Biochemist: What stands out at this site is a tryptophan sitting on a helix, a broad aromatic surface for a binder to cover. The target is a hemerythrin-like domain-containing protein from Eubacteriales, and the binder is a 70-residue miniprotein.
Target sequence: MERNNEGAEPMINEMVRKHHQQIRRAIQELQEDVYQEQEVVNNQLWIALRIGTLTGILNVHLKYEDEQLYPYLLQHPREEVRAISKVFKKEMGDLSLIFESYKDKYLKKPDELVKNSSQFIIDTNSILYEISKRVEKEEHELFPLLD
Starting binder: SNFSFFNFDEDELKLLEYIKELLKKYYPKLSEEEKDEVVKLFFMMVNADDSEEMEEIKDEIEEKLEESEQ

Co-folded model of the target and the binder:
């Protein structure tokens, strides 16, 4: 029966679910452009713009998580919530490093996106899968504990 | 935190949405040479070190796109 701060949890859930919806949409849009090497070469600008949009959406979401969600969760009255939150926060940090390396490779070096389009497709699908997997874990493993 | 995922905030995301709408309108009309220039400027913009540099590059993109209406 440890439901301290229940008044804050519905607002937190609404904000995070809105961010997750935006993330899913940005992922879907990027995936539609990166099926084949010729699509990558032909749509270089739109692909870079979609990566930038995903970056911005993730930054807004992760900043909210870092400043609001996880400070709250790490002090939650239930030990089960605190323990899972520690793991999820560390996984967020690990994913951040992987995504930063991805951006460094393809946004800072525009020639790589075109010259290594087959590897770009592989790397893009991998990072988008990891982001999607993280969103799914939060919704199915963490958030039900807050209800 | 030791990690910073991005330097982008909500203002920069709004800037990207603005640029996206301009590009949708004007980019298809550009010559191949103009397209190459806009792509280079866009990559420079997203890699800008501060907001002043980003705004200067944004202004160059707008100028290139507006020239295409001639």
């Amino acid at each position: 029966m440890e439901r301290n701060n229940e008044g804050a949890e519905p607002m937190i859930n609404e904000m995070v679910r809105k961010h997750h919806q935006q993330i899913r949409r940005a992922i879907q849009e990027l995936q539609e452009d990166v099926y084949q090497e010729q699509e990558v070469v032909n749509n270089q600008l739109w692909i870079a713009l979609r990566i930038g949009t995903l970056t911005g959406i993730l930054n807004v979401h992760l900043k909210y998580e870092d400043e609001q969600l996880y400070p709250y969760l790490l002090q939650h009255p239930r030990e089960e919530v605190r323990a899972i939150s520690k793991v999820f926060k560390k996984e967020m940090g690990d994913l951040s490093l992987i995504f930063e390396s991805y951006k460094d490779k393809y946004l800072k070096k525009p020639d790589e996106l075109v010259k290594n389009s087959s590897q770009f497709i592989i790397d893009t699908n991998s990072i988008l899968y990891e982001i999607s997997k993280r969103v799914e874990k939060e919704e199915h493993e963490l958030f039900p504990l807050l209800d | 935190s030791n990690f910073s995922f991005f330097n982008f905030d909500e203002d920069e995301l709004k800037l990207l949405e603005y640029i996206k709408e301009l590009l949708k309108k004007y980019y298809p009309k550009l010559s191949e040479e103009e397209k190459d220039e806009v792509v280079k400027l866009f990559f420079m913009m997203v890699n800008a070190d501060d907001s002043e540099e980003m705004e200067e590059i944004k202004d160059e993109i707008e100028e290139k796109l507006e020239e295409s209406e001639q």
How does the starting binder meet that tryptophan?

Structural biologist: The tryptophan is target W46, and binder residues L23, K24 and Y27, all in helix 1, pack against it. Further along helix 1, L13 and L16 lie over target G52, G56 and I57. Helix 2 brings F42 and F43 to target Q44, L45, A48, L49, L107 and P110. Every structure and every outcome we discuss is a computer prediction; none of it comes from an assay.

Biochemist: The first candidate is L16->M/N47->T, one substitution in each helix. How does it fare?

Structural biologist: It is predicted to bind more weakly, so the starting design stays the best design so far. The N47 side chain hydrogen-bonds to the backbone of target L107 and packs on K108; T47 only packs on those two residues. M16 still rests on G52, as L16 does. The lost hydrogen bond may matter, but the paired edits can't be separated.

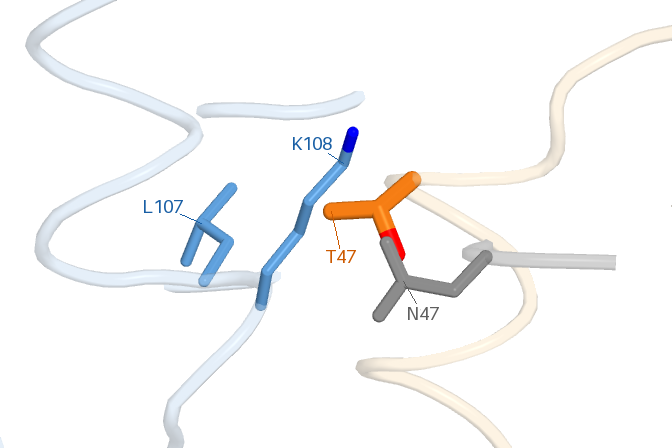
N47->T with target L107 and K108; the old side chain is gray, the new one orange and the target's residues blue. Here and below, any dashes link polar atoms that lie close in one sampled model; the text goes by what most predictions agree on, which may be fewer bonds.

Biochemist: Next is K20->E, in helix 1, which reverses a charge.

Structural biologist: This candidate is predicted to bind more tightly, and it becomes the best design so far. K20 packs on target L49. E20 keeps that contact and adds a salt bridge with target R50. A negative side chain beside a positive one is a likely reason for the gain.

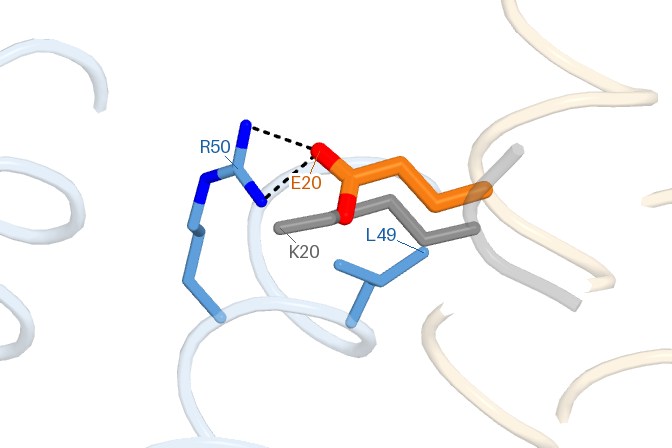
K20->E, shown with target L49 and R50.

Biochemist: And V39->I, in helix 2? It adds a single carbon.

Structural biologist: The predicted effect is positive, and I39 is carried forward. V39 makes only marginal contact with target Q44 and L45, whereas I39 packs firmly on L45. F43 also picks up target L113, while F6, in the N-terminal loop, lets go of T55, K103 and L107. The larger hydrophobic side chain probably fills space better, and that seems to outweigh what F6 loses.

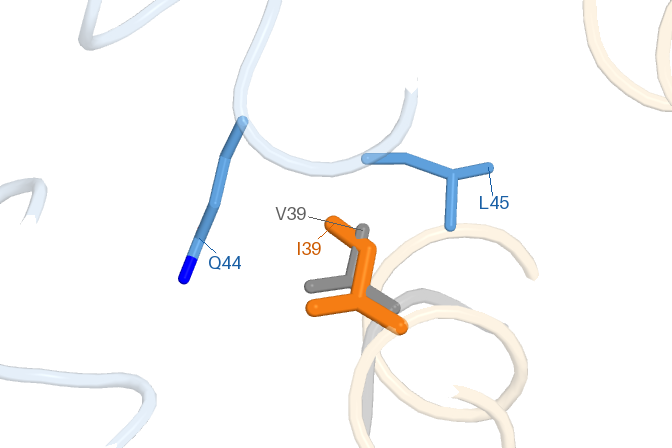
V39->I, shown with target Q44 and L45.

Biochemist: Then S4->G/E17->F, the first in the loop and the second in helix 1.

Structural biologist: No clear change in binding is predicted, so the best design so far stands. Residue 4 sits at the fringe, near target E100, with either side chain. E17 has no lasting contact with the target, and F17 gains one, on T53. One new contact with a small, partly polar residue may simply be worth little.

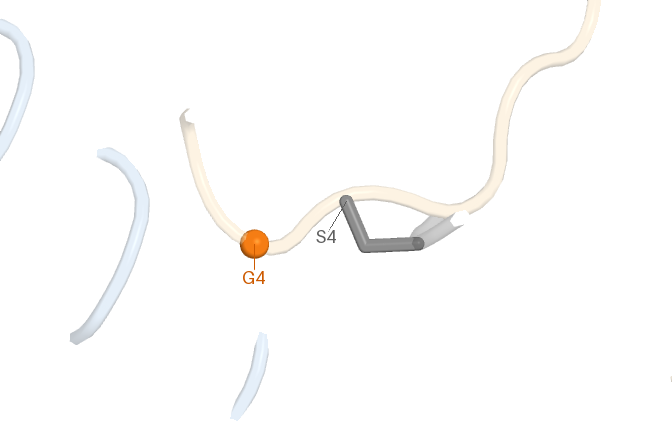
S4->G, with the old binder laid onto the new pose; no target residue is close enough to be drawn.

Biochemist: What about F6->W/Y27->F, one aromatic swapped for another in the loop and again in helix 1?

Structural biologist: It is predicted to impair binding and is not kept. The contacts don't explain why. F6 has no lasting contact in the best design so far, while W6 packs on target T55 and its backbone hydrogen-bonds to N59. F27 still covers L45 and W46, as Y27 does, though without the hydroxyl. Neither substitution can be singled out.

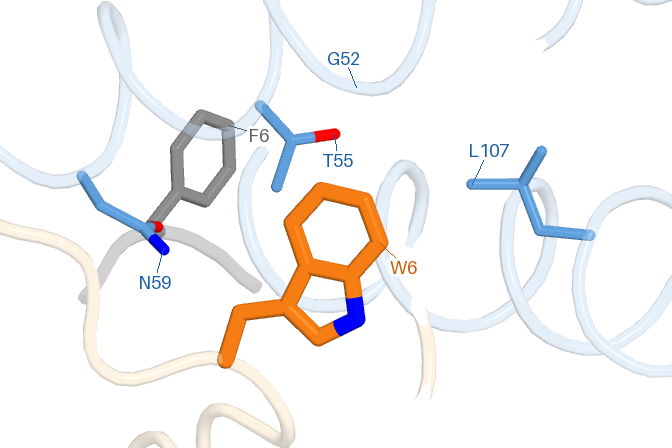
F6->W, with the old binder laid onto the new pose and target G52, T55, N59 and L107 drawn.

Biochemist: The next candidate, L13->K/I39->R, puts a positive charge on each helix.

Structural biologist: Binding is predicted to be far weaker, and the candidate is dropped. L13 packs on target T53, G56 and I57, but K13 holds none of them. R39 moves from L45 to Q44, and F43 loses L113. Charged side chains probably suit these hydrophobic contacts poorly, though the shares of the two substitutions are unknown.

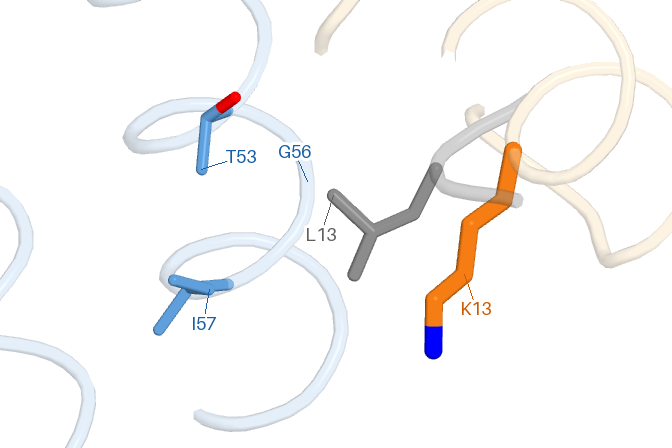
L13->K, shown with target T53, G56 and I57.

Biochemist: F8->I, at the start of helix 1, trades an aromatic ring for a smaller branched side chain.

Structural biologist: Predicted binding is about the same, so F8 stays. F8 packs on target T55 and G56, and its backbone hydrogen-bonds to N59. I8 keeps only the G56 contact. Those losses look as if they should cost something, yet no clear cost is predicted, and the contacts don't say why.

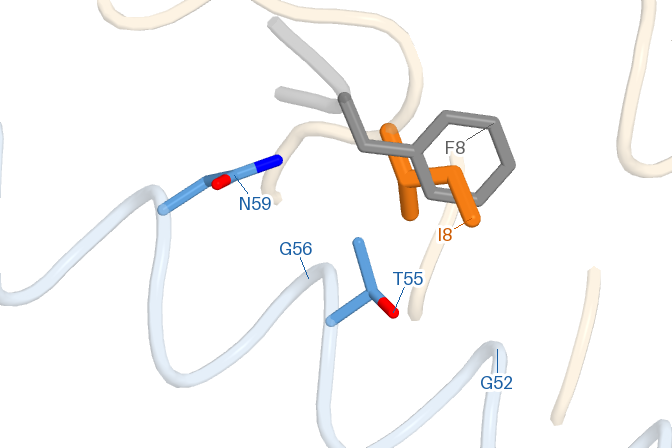
F8->I, shown with target G52, T55, G56 and N59.

Biochemist: Now S4->G, in the loop, on its own.

Structural biologist: It makes no clear difference to predicted binding, and the best design so far is unchanged. S4 only grazes target E100, and G4 has no lasting contact. F6 gains packing on K103. A residue this far out on the edge probably has little to lose.

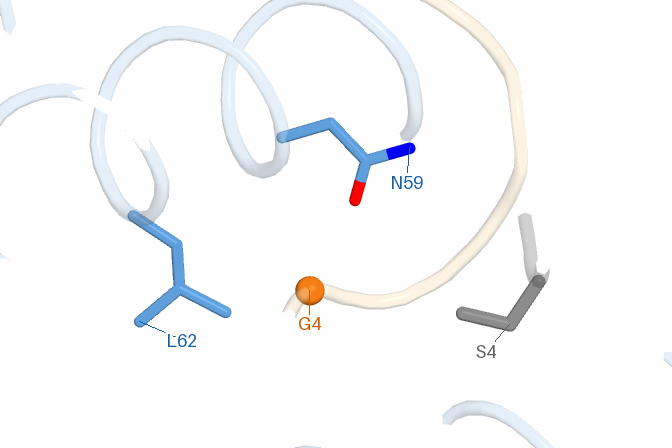
S4->G, with the old binder laid onto the new pose and target N59 and L62 drawn.

Biochemist: L16->W/I39->W places a large aromatic on each helix. Does the extra surface help?

Structural biologist: No, this candidate is predicted to bind far more weakly. The new side chains do touch more: W16 adds target L49 to G52, and W39 reaches Q44, L45, A48 and P110. Meanwhile L13 loses T53 and F43 loses L113. Bulk may be disturbing the neighboring contacts, but the pair can't be untangled.

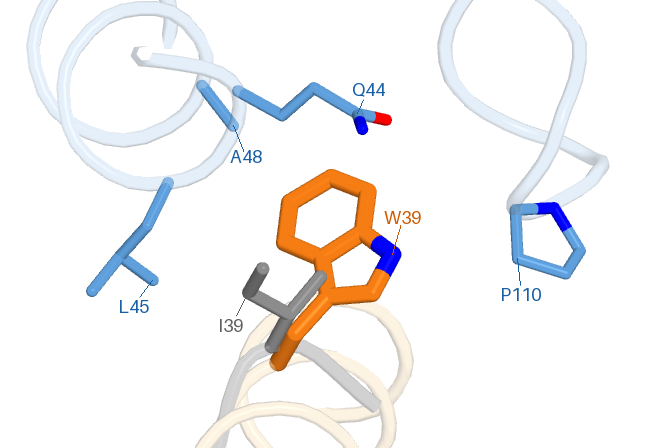
I39->W, shown with target Q44, L45, A48 and P110.

Biochemist: S4->G comes back, now paired with a helix 2 substitution: S4->G/F42->M.

Structural biologist: The pair is predicted to improve binding and becomes the best design so far. M42 packs on the same target residues as F42: L45, A48 and L49. Around it, L16 gains L49 and V46 gains A48, although E20 now lies near the like-charged E29. S4->G alone showed no clear effect in this same background, which points to F42->M. A slimmer, flexible side chain may let its neighbors settle closer.

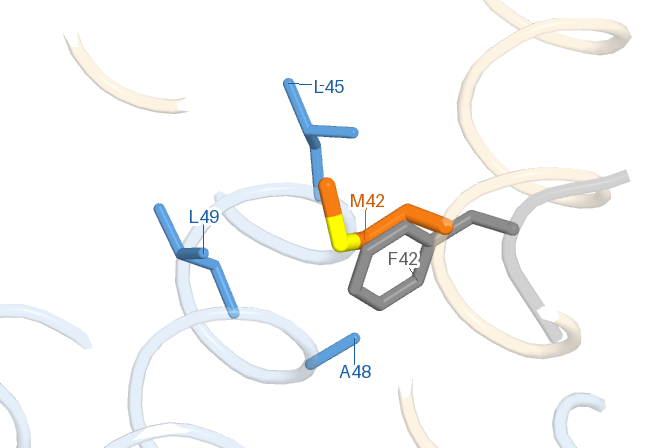
F42->M, shown with target L45, A48 and L49.

Biochemist: E10->V, in helix 1, replaces a charge with a small hydrophobic group.

Structural biologist: Its predicted binding is level with the best design so far, which stays in place. E10 packs on target V60, while V10 only grazes it. F3 gains contacts with L62 and S96, which may offset the loss.

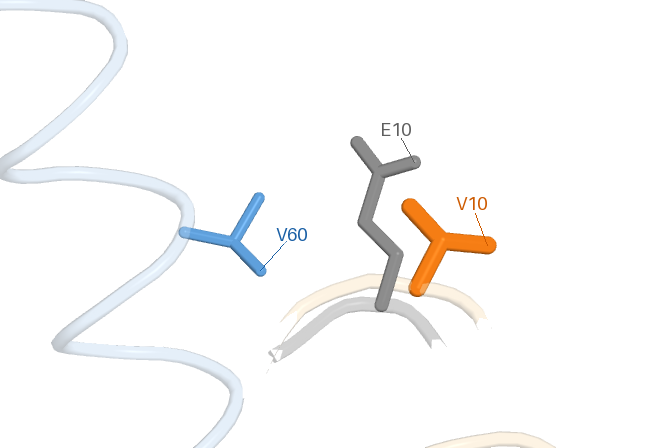
E10->V, shown with target V60.

Biochemist: L16->I/M42->W changes one hydrophobic contact in each helix. What is the outcome?

Structural biologist: The predicted effect is strongly negative. The binder settles in a different pose, with I16 on target G56 instead of L49 and G52. W42 packs on L49, G52 and T53, and its side chain hydrogen-bonds to the backbone of L49, but it gives up L45 and A48. The bulky ring may not fit the original arrangement; which substitution shifts the pose is unclear.

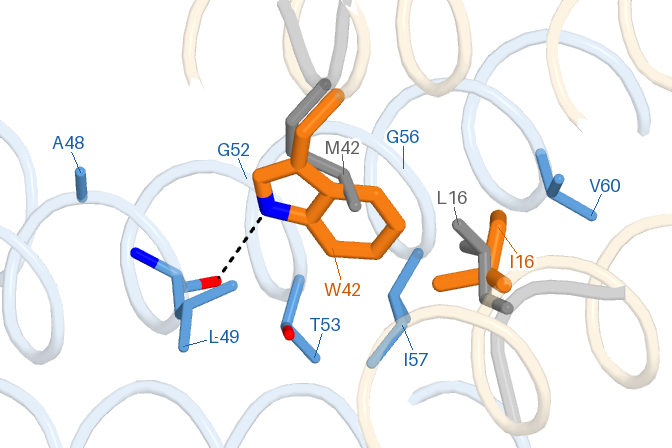
M42->W and L16->I, with the old binder laid onto the new pose and target A48, L49, G52, T53, G56, I57 and V60 drawn.

Biochemist: L23->W/I39->H alters the helix 1 residue beside W46 and the helix 2 residue over L45.

Structural biologist: This one is also predicted to bind far more weakly. L23 packs on target L45 and W46, and I39 on Q44 and L45. The model can't place the altered binder reliably, so there are no new contacts to interpret. Polar histidine may suit the spot over L45 poorly, but the larger W23 could equally be responsible.

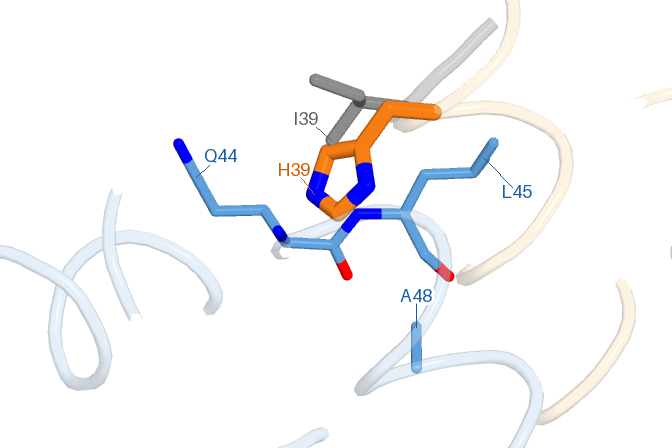
I39->H, with the variant laid onto the earlier design's pose and target Q44, L45 and A48 drawn.

Biochemist: D9->N/F43->M removes a charge from helix 1 and an aromatic ring from helix 2.

Structural biologist: No clear change is predicted, so neither substitution is adopted. M43 keeps target L107, P110 and L113 but loses A48. N9 gives up N59 for a marginal touch on V60. Methionine is still hydrophobic, which may be why most of the F43 contact survives.

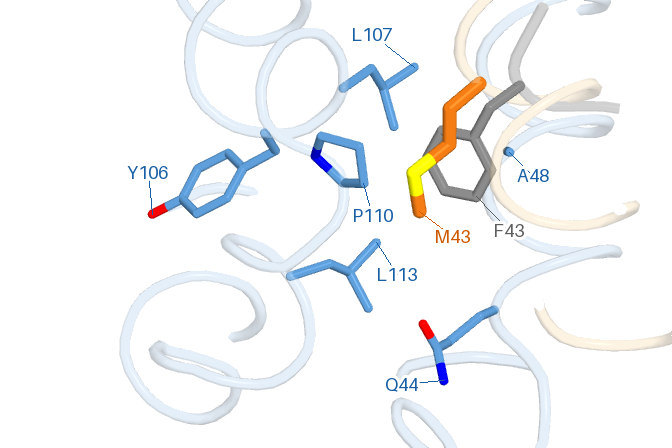
F43->M, shown with target Q44, A48, Y106, L107, P110 and L113.

Biochemist: L16->E/Y27->R puts opposite charges at two helix 1 positions.

Structural biologist: Surprisingly, predicted binding is about the same, and the best design so far stays. E16 has no lasting contact, where L16 packs on target L49 and G52. R27 keeps L45 but loses W46. The pose also differs, so other contacts may compensate, but nothing listed shows how.

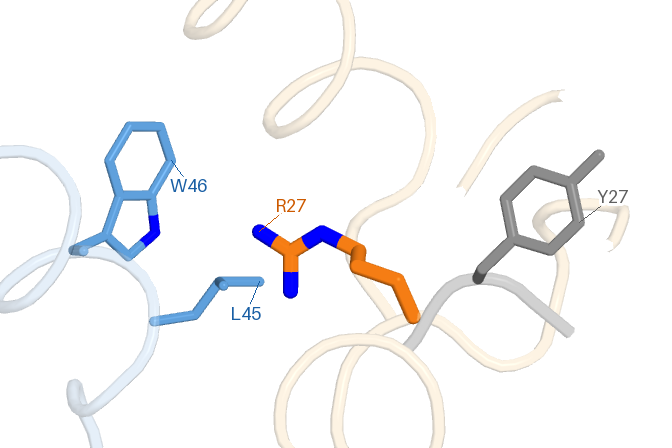
Y27->R, with the old binder laid onto the new pose and target L45 and W46 drawn.

Biochemist: F43->Y, in helix 2, adds one hydroxyl.

Structural biologist: It is predicted to bind about as well as the best design so far, no better. Y43 keeps every F43 contact, adds packing on target Q44, and its side chain hydrogen-bonds to the Q44 backbone. S1 gains a hydrogen bond to D66, while M42 loses A48. The gains and losses may roughly cancel.

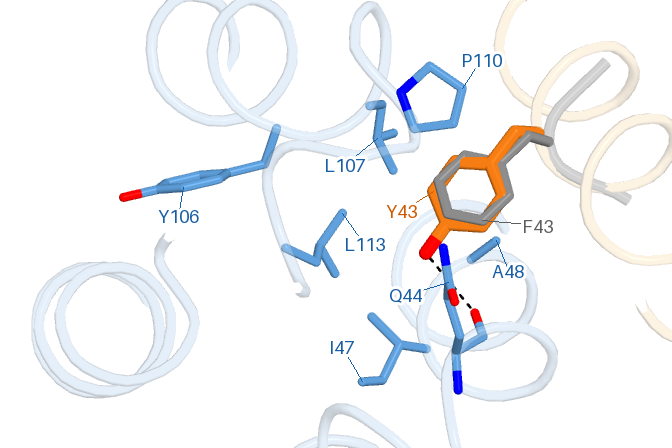
F43->Y, shown with target Q44, I47, A48, Y106, L107, P110 and L113.

Biochemist: N7->G/E10->R pairs a loop substitution with a charge reversal in helix 1.

Structural biologist: Predicted binding barely moves, and the candidate is set aside. N7 has no lasting contact, and G7 only grazes target N59. E10 packs on V60, which R10 merely brushes. V60 is uncharged, so the sign of the charge probably matters little there.

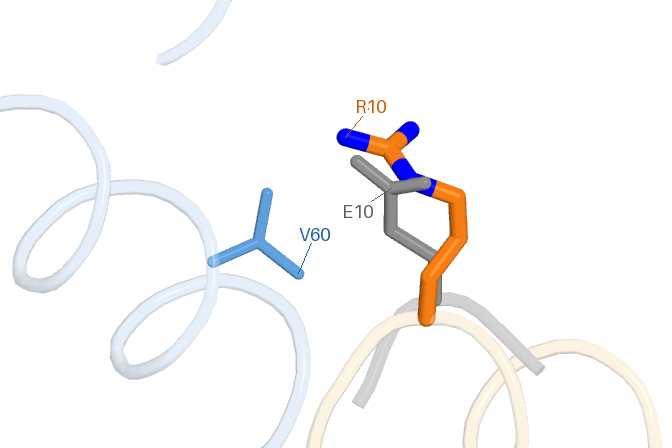
E10->R, shown with target V60.

Biochemist: N47->E, in helix 2, tests that position by itself.

Structural biologist: There is no clear predicted effect. The N47 side chain hydrogen-bonds to the backbone of target L107 and packs on that residue; E47 keeps only the packing. That hydrogen bond therefore seems to contribute little here, which weakens it as an explanation for the first candidate's loss.

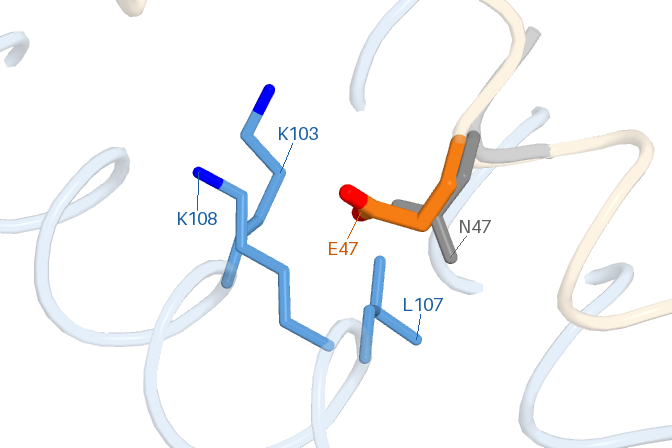
N47->E, shown with target K103, L107 and K108.

Biochemist: And E10->Q, in helix 1, which removes the charge but keeps the length?

Structural biologist: This is another predicted tie, so E10 remains. Q10 packs on target V60 just as E10 does, and F3 gains L62. With the main contact unchanged, a similar result is unsurprising.

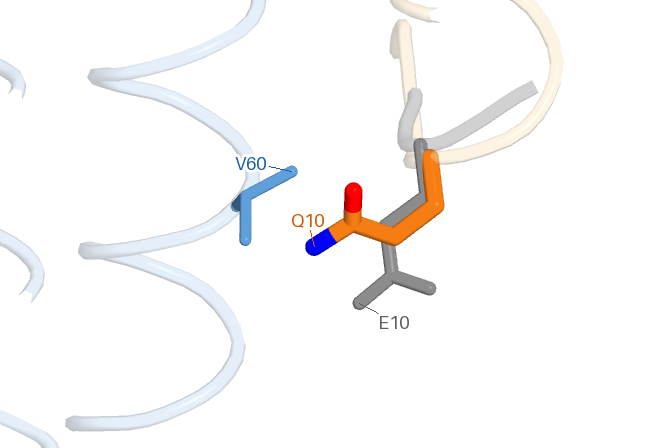
E10->Q, shown with target V60.

Biochemist: Which design stands as the best overall, then?

Structural biologist: The one carrying S4->G, K20->E, V39->I and F42->M. It is predicted to bind far more tightly than the starting binder, and the model is confident of its interface.
Best design: SNFGFFNFDEDELKLLEYIEELLKKYYPKLSEEEKDEVIKLMFMMVNADDSEEMEEIKDEIEEKLEESEQ

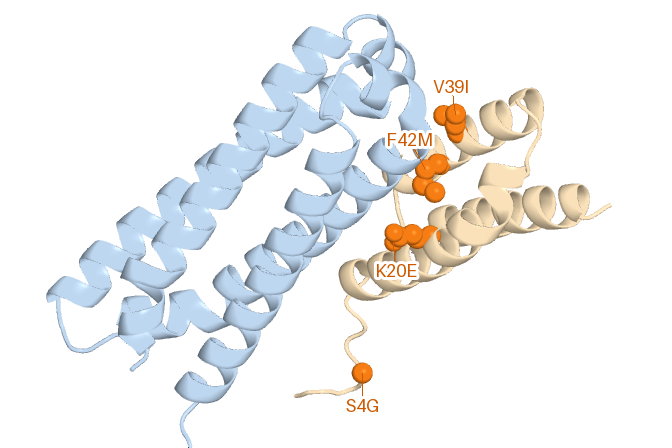
The whole complex, target pale blue and binder pale orange, with the side chains that differ from the start as orange spheres.

Biochemist: What does this target want from a binder?

Structural biologist: The predictions favor two helices presenting mostly hydrophobic side chains of moderate size. In helix 1, L13 covers T53, G56 and I57, L16 covers L49 and G52, and L23 and Y27 cover L45 and W46. In helix 2, I39, M42, F43 and V46 run from Q44 and L45 across A48 to L107 and L113.

The clearest single lessons are E20, which pairs with R50, and isoleucine at 39, which improves on valine. Methionine at 42 is also favored over phenylalanine, with slightly less certainty because it arrived with S4->G. At 43, phenylalanine, tyrosine and methionine are predicted to serve about equally well.

Biochemist: And what should a designer avoid?

Structural biologist: Be wary of arginine, histidine or tryptophan at 39, lysine at 13 and tryptophan at 23 or 42. All appear in candidates with large predicted losses, but always in pairs, so the blame is shared. Position 16 is unresolved: methionine, tryptophan and isoleucine appear in weaker candidates, yet glutamate appears in one that holds level in a different pose. Positions 4, 8, 10 and 47 tolerate the single substitutions tried there, so they are predicted to offer freedom more than affinity.